# Designing a nanobody against a Methylobacterium DUF6894 domain-containing protein

Target, a DUF6894 domain-containing protein from Methylobacterium: MPRYYFDIDRGYSLIDNSGMVLHDGKHAHHEALQRAAEFACDANNLRSPGAIVVTVRDGPQSILLTVRLVCVVEGQDLPLGASAP

Starting nanobody, numbered sequentially rather than by an antibody scheme: QVQLVESGGGLVQPGGSLRLSCAASGFTSSIKNIAWFRQAPGKEREGVSWLLLKYGLQTYVDSVKDRFTISRHNANNTVYLQMNMLKPEDTAIYYCAAGESLPFSRNTGEYPYWGQGTQVTVSS

Structure prediction before any mutation:
């Protein structure tokens, strides 16, 4: 069974030098999604700008896939600095 | 009771190596990462390297990348910082800290647990 490495980037790089033995790339894809979701549970990891990026490697310089999780906040009017009467 | 004890500091010439140890005990499940911070004379304490305990993920500030390696022995909660190709600007008191933030924090105020520090001096 291959060993997969899960690097995480959020304006800084978290490098996986240990990896995890998994059956195949489908399982590695599911693990990458789970790790992205775990980071997203902390609201500080969702602050703009940027994305939570999980890169799955199956070798030192061999990228299998990338998961990019982006949080977009949309609003009409933000009361920054506004005084209420 | 969370306890952290650093060791391995000393005087070394430029280009040399040192290995710092952080013996940790009393961890609860709330502890998510172990970090090394350093404080140079006249400067604020700054992060150097972080190890996320769940997945064993590692990160470093750019100034030490490829020279320093953070690692952990499996069974004993001892975290190491292998410091190679040391430069005079690496001179500082090095602290081990345990944090509860995911994935980690560069903010010292996010770290409830600290060791006493160990002096590293890089000098000709």
């Amino acid at each position: 069974m291959p060993r997969y490495y899960f690097d995480i980037d959020r304006g800084y790089s978290l490098i996986d030098n240990s990896g995890m033995v998994l059956h195949d790339g489908k399982h590695a894809h599911h693990e990458a999604l789970q790790r992205a979701a775990e980071f997203a549970c902390d609201a500080n990891n969702l602050r703009s700008p940027g994305a939570i990026v999980v890169t799955v490697r199956d070798g030192p310089q061999s990228i299998l896939l990338t998961v990019r999780l982006v949080c977009v906040v949309e609003g009409q009017d933000l009361p920054l600095g506004a005084s209420a009467p | 009771q969370v306890q952290l004890v650093e060791s391995g500091g000393g005087l070394v010439q430029p280009g040399g190596s040192l290995r710092l140890s952080c013996a940790a005990s009393g961890f609860t499940s709330s502890i998510k990462n172990i970090a090394w911070f350093r404080q140079a004379p006249g400067k604020e304490r700054e992060g150097v390297s972080w190890l996320l305990l769940k997945y064993g993920l590692q990160t470093y500030v750019d100034s030490v990348k490829d020279r320093f390696t953070i690692s952990r022995h499996n069974a004993n909660n001892t975290v190491y910082l292998q410091m190679n190709m040391l430069k005079p600007e690496d001179t500082a008191i090095y602290y081990c800290a345990a944090g509860e933030s995911l994935p980690f924090s560069r903010n010292t105020g996010e770290y409830p647990y600290w060791g006493q520090g160990t002096q590293v001096t890089v000098s000709s």

Every structure and binding effect described here is a computer prediction, not a measurement.

1. What is your call on Leu52→Phe in the nanobody's CDR2: keep, cut, or indifferent? Indifferent; predicted binding is about flat. Leu52 rests against Leu14 on a target strand, while the larger phenylalanine meets Phe39 on a target helix instead. Trading one hydrophobic partner for another seems to bring no net gain, and the starting design remains the current lead.

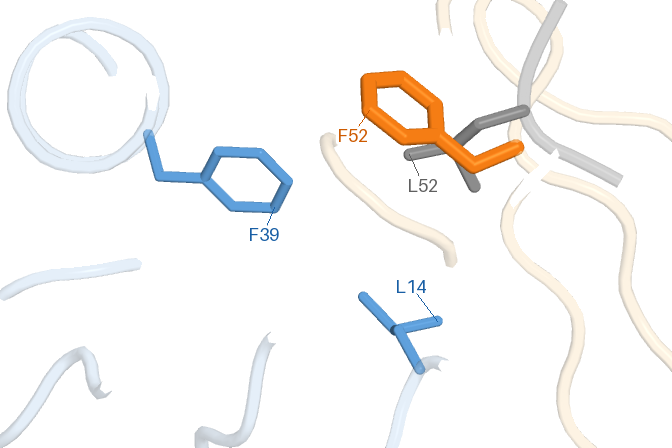
Leu52→Phe near target Leu14 and Phe39, with the old side chain in gray, the new one in orange and target residues in blue. Only one of the repeated predictions is pictured each time, with dashes for its possible hydrogen bonds; only those that persist from model to model count as bonds in the text.

2. Does Phe104→Leu in CDR3 make the nanobody a weaker binder? No, predicted binding is about unchanged. Leucine keeps the ring's contacts with target Tyr12 and Leu14 and adds a backbone hydrogen bond to Tyr12. Next door, the binder's Pro103 leaves those two residues for target Asn44 and Asn45. Position 104 appears not to need an aromatic ring, but the mutation is not adopted.

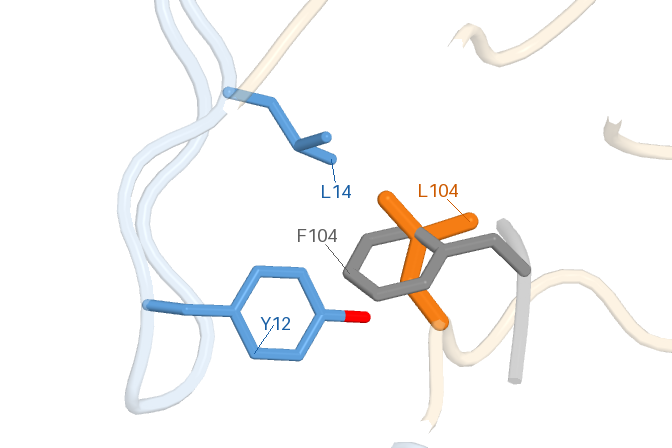
Phe104→Leu beside target Tyr12 and Leu14.

3. If Tyr55→Lys + Leu57→His + Leu102→His were the only differences from the current lead, would binding remain the same? No, it is predicted to fall sharply, and no reliable bound arrangement emerges. In the lead, CDR2's Tyr55 lies against target Arg35 and hydrogen-bonds to Glu38, Leu57 covers target Ile8, Leu14 and Asp16, and CDR3's Leu102 only grazes the target. Putting polar side chains at the two well-packed positions is a plausible cause, though the three effects cannot be separated.

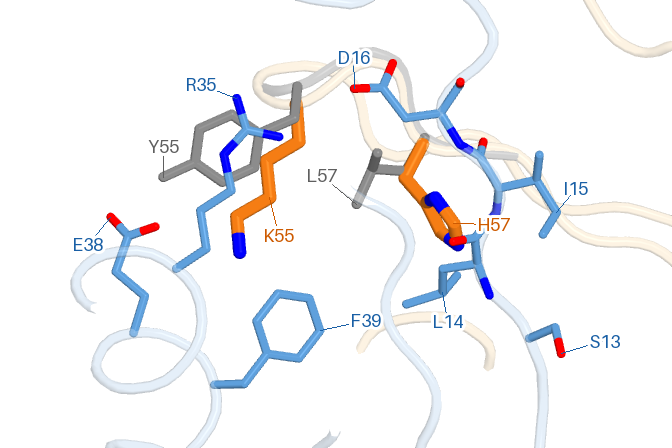
Leu57→His and Tyr55→Lys, overlaid on the lead's pose, near target Leu14, Asp16, Arg35 and Glu38.

4. Would you keep, cut or be indifferent to Tyr55→Asp + Pro103→Met? Cut; modelled binding is far worse, with no dependable pose. Aspartate removes the ring that lies on target Arg35 and could bring a negative charge close to Glu38. Methionine replaces a rigid proline that contacts target Tyr12, Leu14 and Phe39. Either change could be responsible.

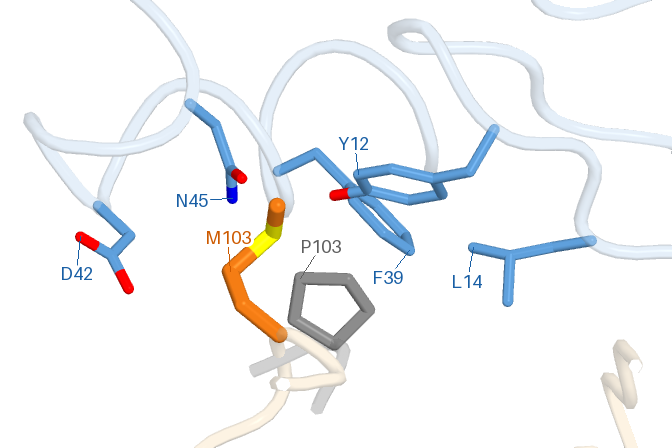
Pro103→Met, overlaid on the lead's pose, near target Tyr12, Leu14 and Phe39.

5. Does Arg106→Pro in CDR3 weaken binding? No, the prediction stays about level. Arg106 only brushes target Tyr12, and proline makes no lasting contact. Elsewhere, the binder's Leu102 gains target Phe39 and its Phe104 gains Ile8 and Asp9, while Gln58 loses target Asn17 and Pro103 loses Tyr12. These shifts seem to cancel, and the lead keeps its arginine.

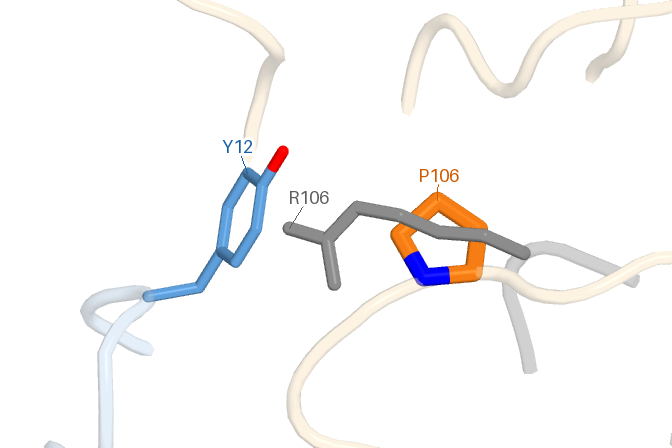
Arg106→Pro near target Tyr12.

6. Would binding hold steady with Leu57→Lys + Pro103→Asn + Arg106→Met? No, a large drop is predicted, and the nanobody cannot be placed with any certainty. Leu57 and Pro103 both offer nonpolar surface to the patch around target Leu14, where burying a charge or an amide would be costly. That seems likelier to matter than losing the peripheral Arg106, although no mutation is isolated here.

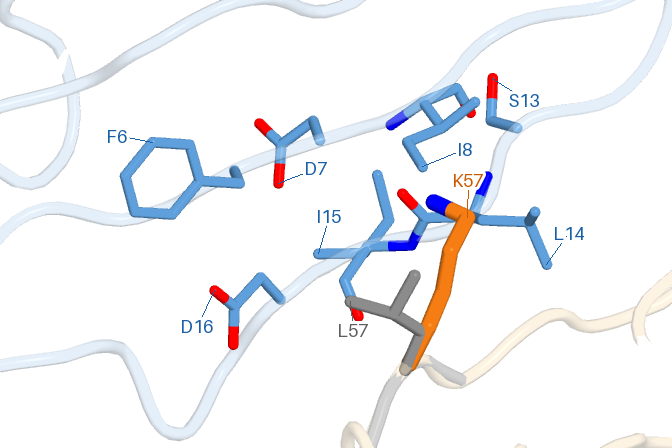
Leu57→Lys, overlaid on the lead's pose, near target Ile8, Leu14 and Asp16.

7. What is your call on Pro103→Phe + Phe104→Ile? Keep; predicted binding improves, and this design becomes the current lead. Both old residues sit on target Tyr12 and Leu14, with the proline also reaching Phe39. Now Phe103 lies against target Asn44, and Ile104 just skims Leu14. The gain may come from how the rest of CDR3 settles: Ser101 hydrogen-bonds to target Asp42, and Leu102 nestles against Glu38 and Phe39. The credit belongs to the pair.

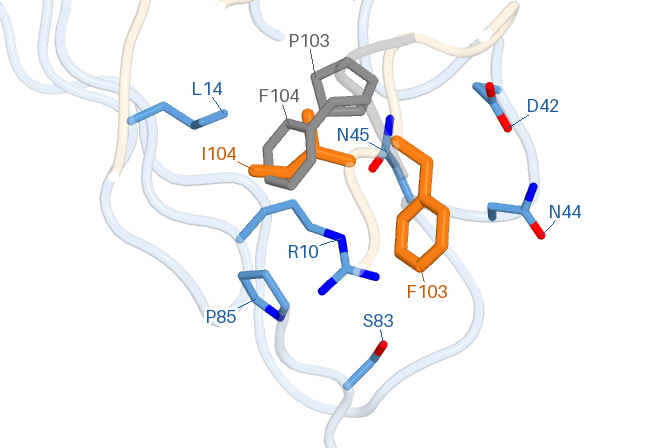
Pro103→Phe + Phe104→Ile near target Leu14, Asp42, Asn44 and Asn45.

8. Does Tyr55→Asp alone make this lead a weaker binder? Yes, far weaker in the prediction, with no trustworthy pose. Tyrosine spreads its ring over Arg35 and Glu38 on the target helix and hydrogen-bonds to Glu38. Aspartate is too short to cover that surface and may be repelled by the glutamate, despite the arginine nearby. This mutation could therefore explain design 4 by itself.

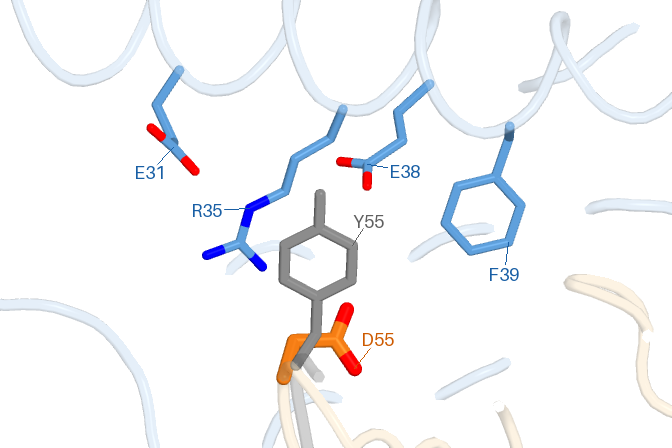
Tyr55→Asp, overlaid on the lead's pose, near target Arg35, Glu38 and Phe39.

9. If Gln58→Thr in CDR2 were the only difference from the current lead, would binding remain the same? No, it is expected to increase, and this design takes over as lead. Threonine gives up glutamine's hydrogen bond to target Asn17 but preserves the bond between its own backbone and that of target Ile15. The contacts do not explain the gain. One possibility is that threonine, which favors an extended backbone, steadies this pairing with the target strand.

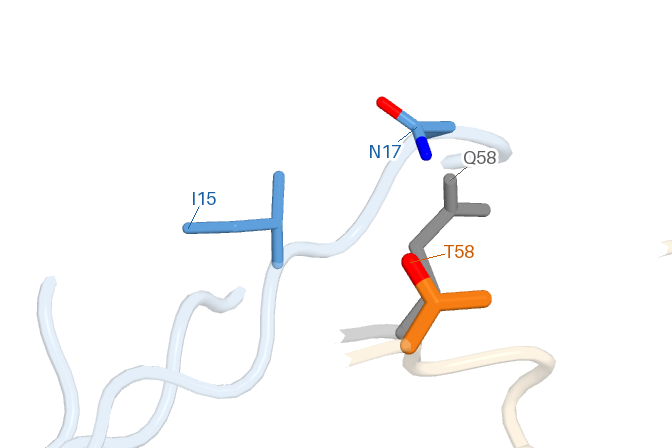
Gln58→Thr beside target Ile15 and Asn17.

10. Keep, cut, or indifferent on Leu57→Met + Thr58→Val? Cut; computed binding worsens. Methionine retains leucine's contacts with target Ile8, Leu14 and Asp16 and also reaches Ile15 and Phe39, while valine preserves the backbone bond to Ile15. The loss is not evident from these contacts. Methionine's flexibility or the removal of threonine's hydroxyl may be the cost.

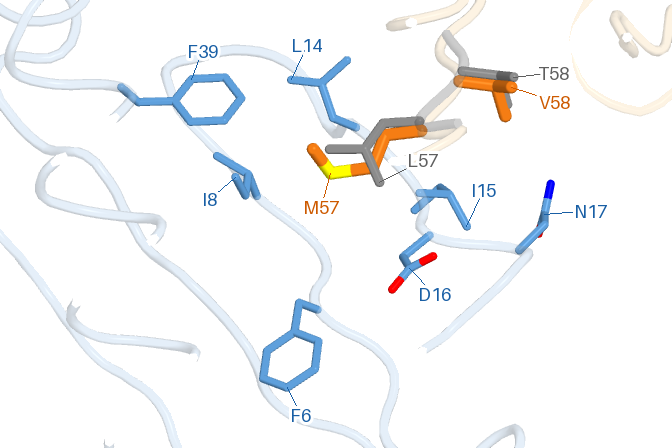
Leu57→Met + Thr58→Val near target Ile8, Leu14, Ile15, Asp16 and Phe39.

11. Does Tyr55→Trp + Leu57→Ile + Phe103→Trp make the nanobody a weaker binder? Yes, it is predicted to be much weaker. Trp55 adds contact with target Ile8 but lacks tyrosine's hydrogen bond to Glu38, and Ile57 touches the same residues as leucine. Trp103 leaves target Asn44, keeps Asn45 and reaches Arg10 and Tyr12. The whole pose shifts, and the binder's Leu52 loses a contact it has in the lead with target Phe39. The new shapes may fit poorly together, but none can be singled out.

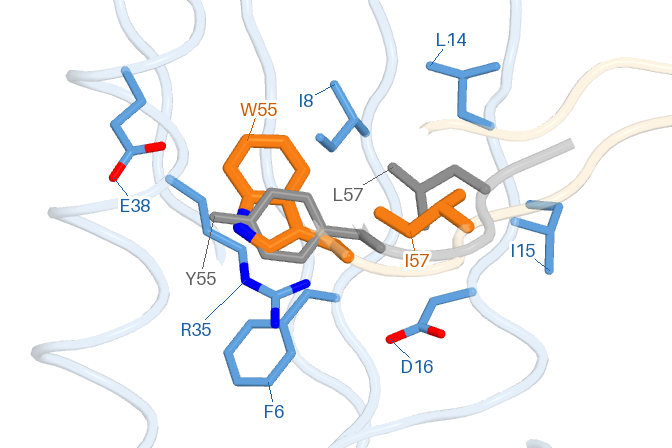
Leu57→Ile and Tyr55→Trp near target Ile8, Leu14, Asp16, Arg35 and Glu38.

12. With Leu102→Gly as the only change, would binding stay the same? No, it is predicted to decrease. Leucine fits against target Glu38 and Phe39, whereas glycine has no side chain and only grazes that region. The neighboring Ser101 also loses its hydrogen bond to target Asp42. Leu102 probably both covers nonpolar surface and helps hold CDR3 in place.

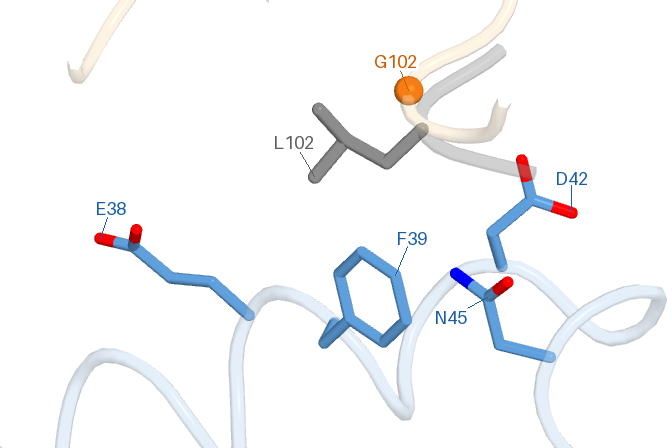
Leu102→Gly near target Glu38, Phe39, Asp42 and Asn45.

13. What is your call on Ser101→Tyr + Ile104→Phe? Cut; predicted binding is far worse. Tyr101 leans on target Asp42 without the hydrogen bond that serine makes. Phe104 stays on target Tyr12, as isoleucine does in the lead, and adds a backbone hydrogen bond to it. The binder's Leu102 also gains backbone bonds to target Asp42 and Asn45. These additions do not compensate, perhaps because a bulky ring is a poor substitute for a small hydroxyl beside Asp42, though Phe104 may share the blame.

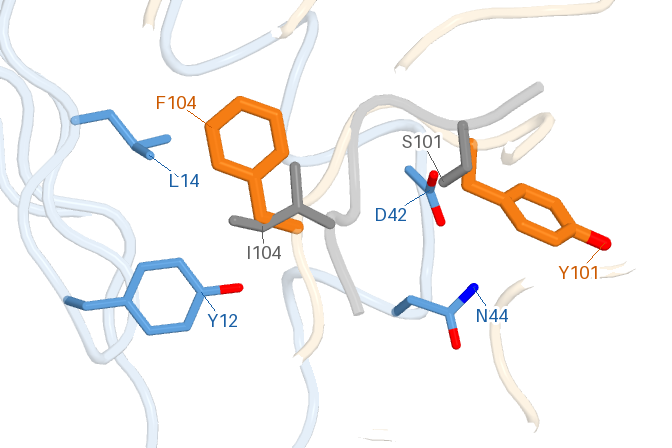
Ile104→Phe + Ser101→Tyr near target Tyr12, Leu14, Asp42 and Asn44.

14. Does Thr58→Ala + Ser101→Arg + Phe103→Arg weaken binding? Yes, the model makes it weaker. Ala58 retains the backbone bond to target Ile15. Arg101 hardly reaches target Asp42, so serine's hydrogen bond is gone. Arg103 does form a salt bridge with Asp42, and it keeps phenylalanine's contact with Asn44 but not Asn45. A surface salt bridge competes with water and may be worth less than what the three mutations remove.

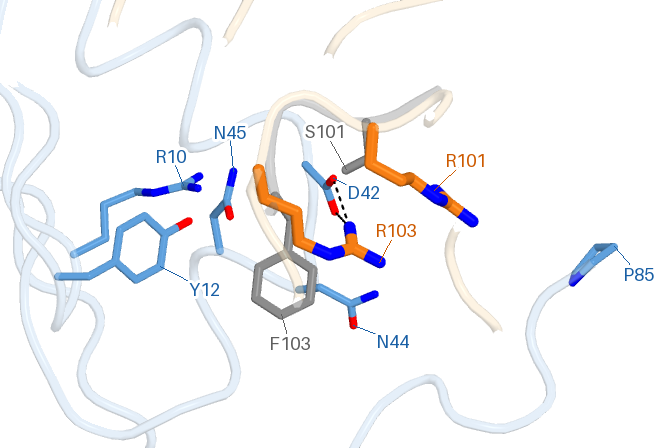
Phe103→Arg and Ser101→Arg near target Asp42, Asn44 and Asn45.

15. If Tyr55→Met + Ile104→Met were the only differences from the current lead, would binding remain the same? No, it is expected to fall a long way. Met55 still touches target Glu38 but loses both the hydrogen bond and the contact with Arg35. Met104 keeps target Tyr12 and adds Leu14, while the binder's Leu52 loses Leu14. Taken with design 8, this suggests that position 55 needs a broad ring, although the second methionine may contribute.

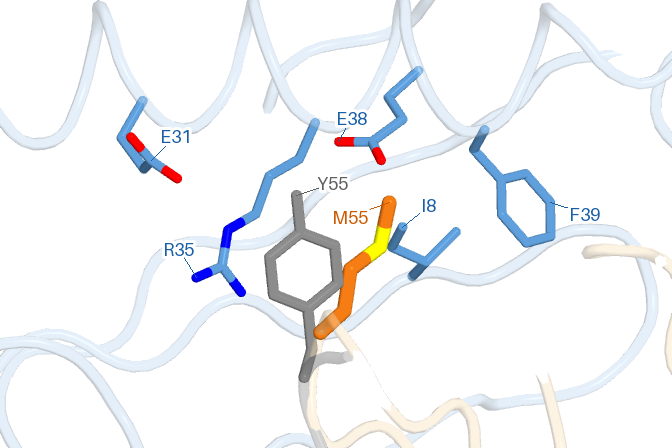
Tyr55→Met near target Ile8, Arg35, Glu38 and Phe39.

16. Would you keep, cut or be indifferent to Tyr55→Trp + Gly56→Ser + Glu110→Lys? Keep; predicted binding improves greatly, making this the current lead. Trp55 gives up the hydrogen bond to target Glu38 but covers Arg35 and Glu38 and extends to Ile8. Ser56 lightly touches target Ile15, as glycine does, plus Asn17 and Ser18. In CDR3, Lys110 is as marginal to target Asn44 as glutamate is, though its charge may better suit the acidic Glu38 and Asp42. The larger ring is an appealing explanation, yet it makes the same contacts in design 11 with the opposite outcome. The accompanying mutations evidently matter, and the gain belongs to the set.

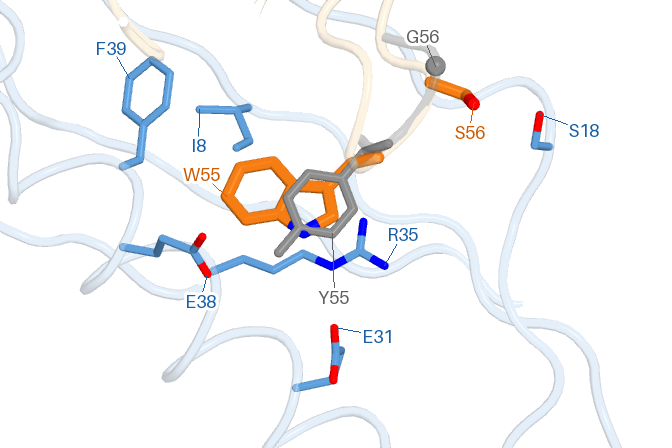
Tyr55→Trp and Gly56→Ser near target Ile8, Ser18, Arg35 and Glu38.

17. Does Leu57→Tyr + Ile104→Val make this lead a weaker binder? Yes, weaker by prediction. Tyr57 keeps leucine's partners, adds target Phe6 and Phe39, and hydrogen-bonds to Arg35 and the backbone of Phe6. Val104 stays on target Tyr12 and gains a backbone bond to it. However, the binder's Thr58 loses its backbone pairing with target Ile15, Leu52 leaves Leu14 and Trp55 leaves Ile8, the last two meeting Phe39 instead. The bigger side chain at 57 may be prying CDR2 off the target's strands.

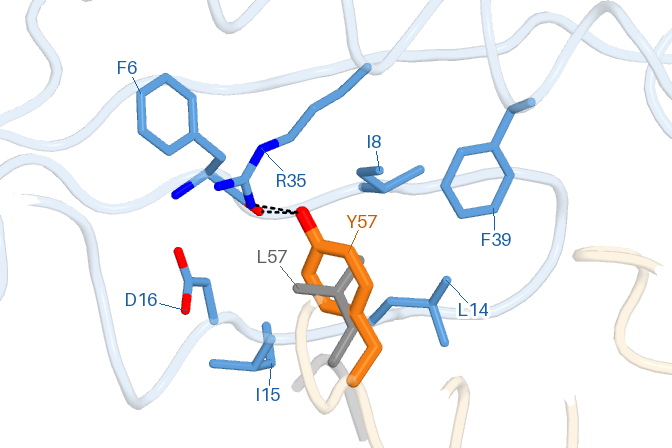
Leu57→Tyr near target Phe6, Ile8, Leu14, Ile15, Arg35 and Phe39.

18. Would binding remain the same with Phe103→Arg alone? No, computed binding decreases. Phenylalanine lies against target Asn44 and Asn45. Arginine keeps Asn44 and hydrogen-bonds to its backbone, but it loses Asn45 and does not repeat the salt bridge of design 14. New contacts between the binder's Leu102 and target Asp42 do not make up the difference. Even this polar site seems to prefer a compact ring to a flexible, charged chain.

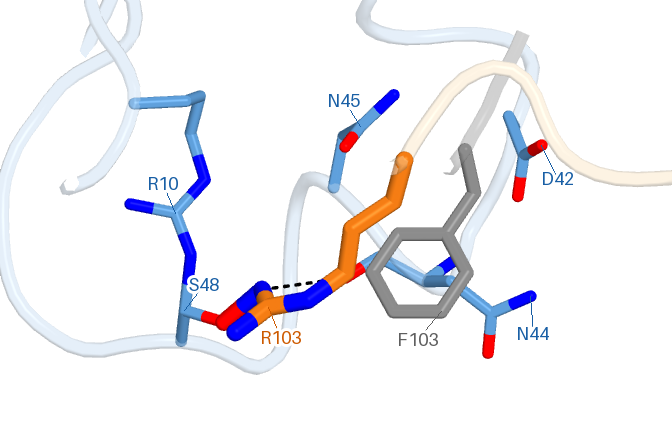
Phe103→Arg near target Asp42, Asn44 and Asn45.

19. Keep, cut, or indifferent on Thr59→Leu in CDR2? Indifferent; predicted binding is about flat, so threonine stays. Thr59 hydrogen-bonds to the backbone of target Ser13 and touches Leu14. Leucine drops both contacts and rests on target Tyr12, while the binder's Ile104 picks up Leu14. The new nonpolar contacts appear to offset what is lost.

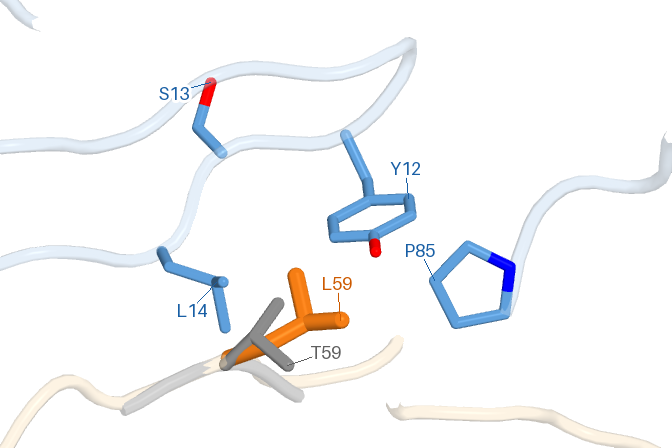
Thr59→Leu near target Tyr12, Ser13 and Leu14.

The best design overall is design 16, which carries Tyr55→Trp + Gly56→Ser + Gln58→Thr + Pro103→Phe + Phe104→Ile + Glu110→Lys. It is predicted to bind far better than the starting nanobody, with a confidently modelled interface.

Its sequence: QVQLVESGGGLVQPGGSLRLSCAASGFTSSIKNIAWFRQAPGKEREGVSWLLLKWSLTTYVDSVKDRFTISRHNANNTVYLQMNMLKPEDTAIYYCAAGESLFISRNTGKYPYWGQGTQVTVSS

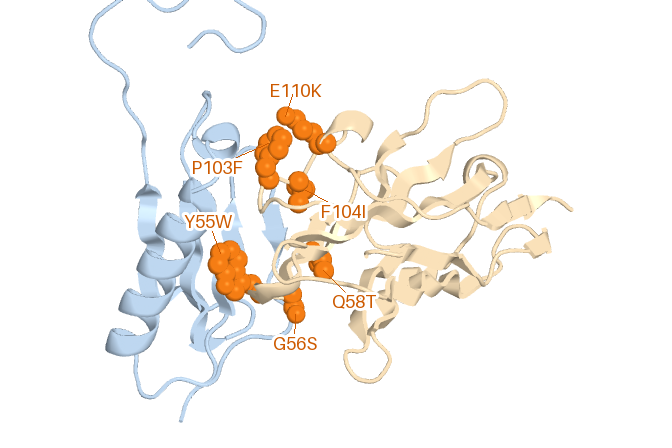
The whole final complex, with the target in pale blue, the nanobody in pale orange and the side chains that differ from the start as orange spheres.

The predictions favor a CDR2 that spans the target's strands and helix. Binder position 55 wants a broad aromatic ring over target Arg35 and Glu38, with tryptophan doing best in the company of Ser56 and Lys110. Lys54 forms a salt bridge with the same glutamate, though it is never varied. Leucine suits position 57, against target Ile8, Leu14, Ile15 and Asp16; every replacement accompanies weaker predicted binding, but none is tested alone. Position 58 pairs its backbone with target Ile15 and does better as threonine than as glutamine. Positions 52 and 59, beside target Leu14, each tolerate a larger hydrophobic residue.

In CDR3, the predictions favor a small hydrogen-bonding serine at 101 for target Asp42, leucine at 102 against Glu38 and Phe39, phenylalanine at 103 on Asn44 and Asn45, and a hydrophobic residue such as isoleucine at 104 on Tyr12.

They argue against aspartate at 55, glycine at 102 and arginine at 103. With less certainty, they also discourage other non-aromatic residues at 55, polar or bulky ones at 57 and large ones at 101. Extra contacts alone are a poor guide on this target, especially when they come at the expense of the backbone pairing with its Ile15 or the side-chain hydrogen bond to its Asp42.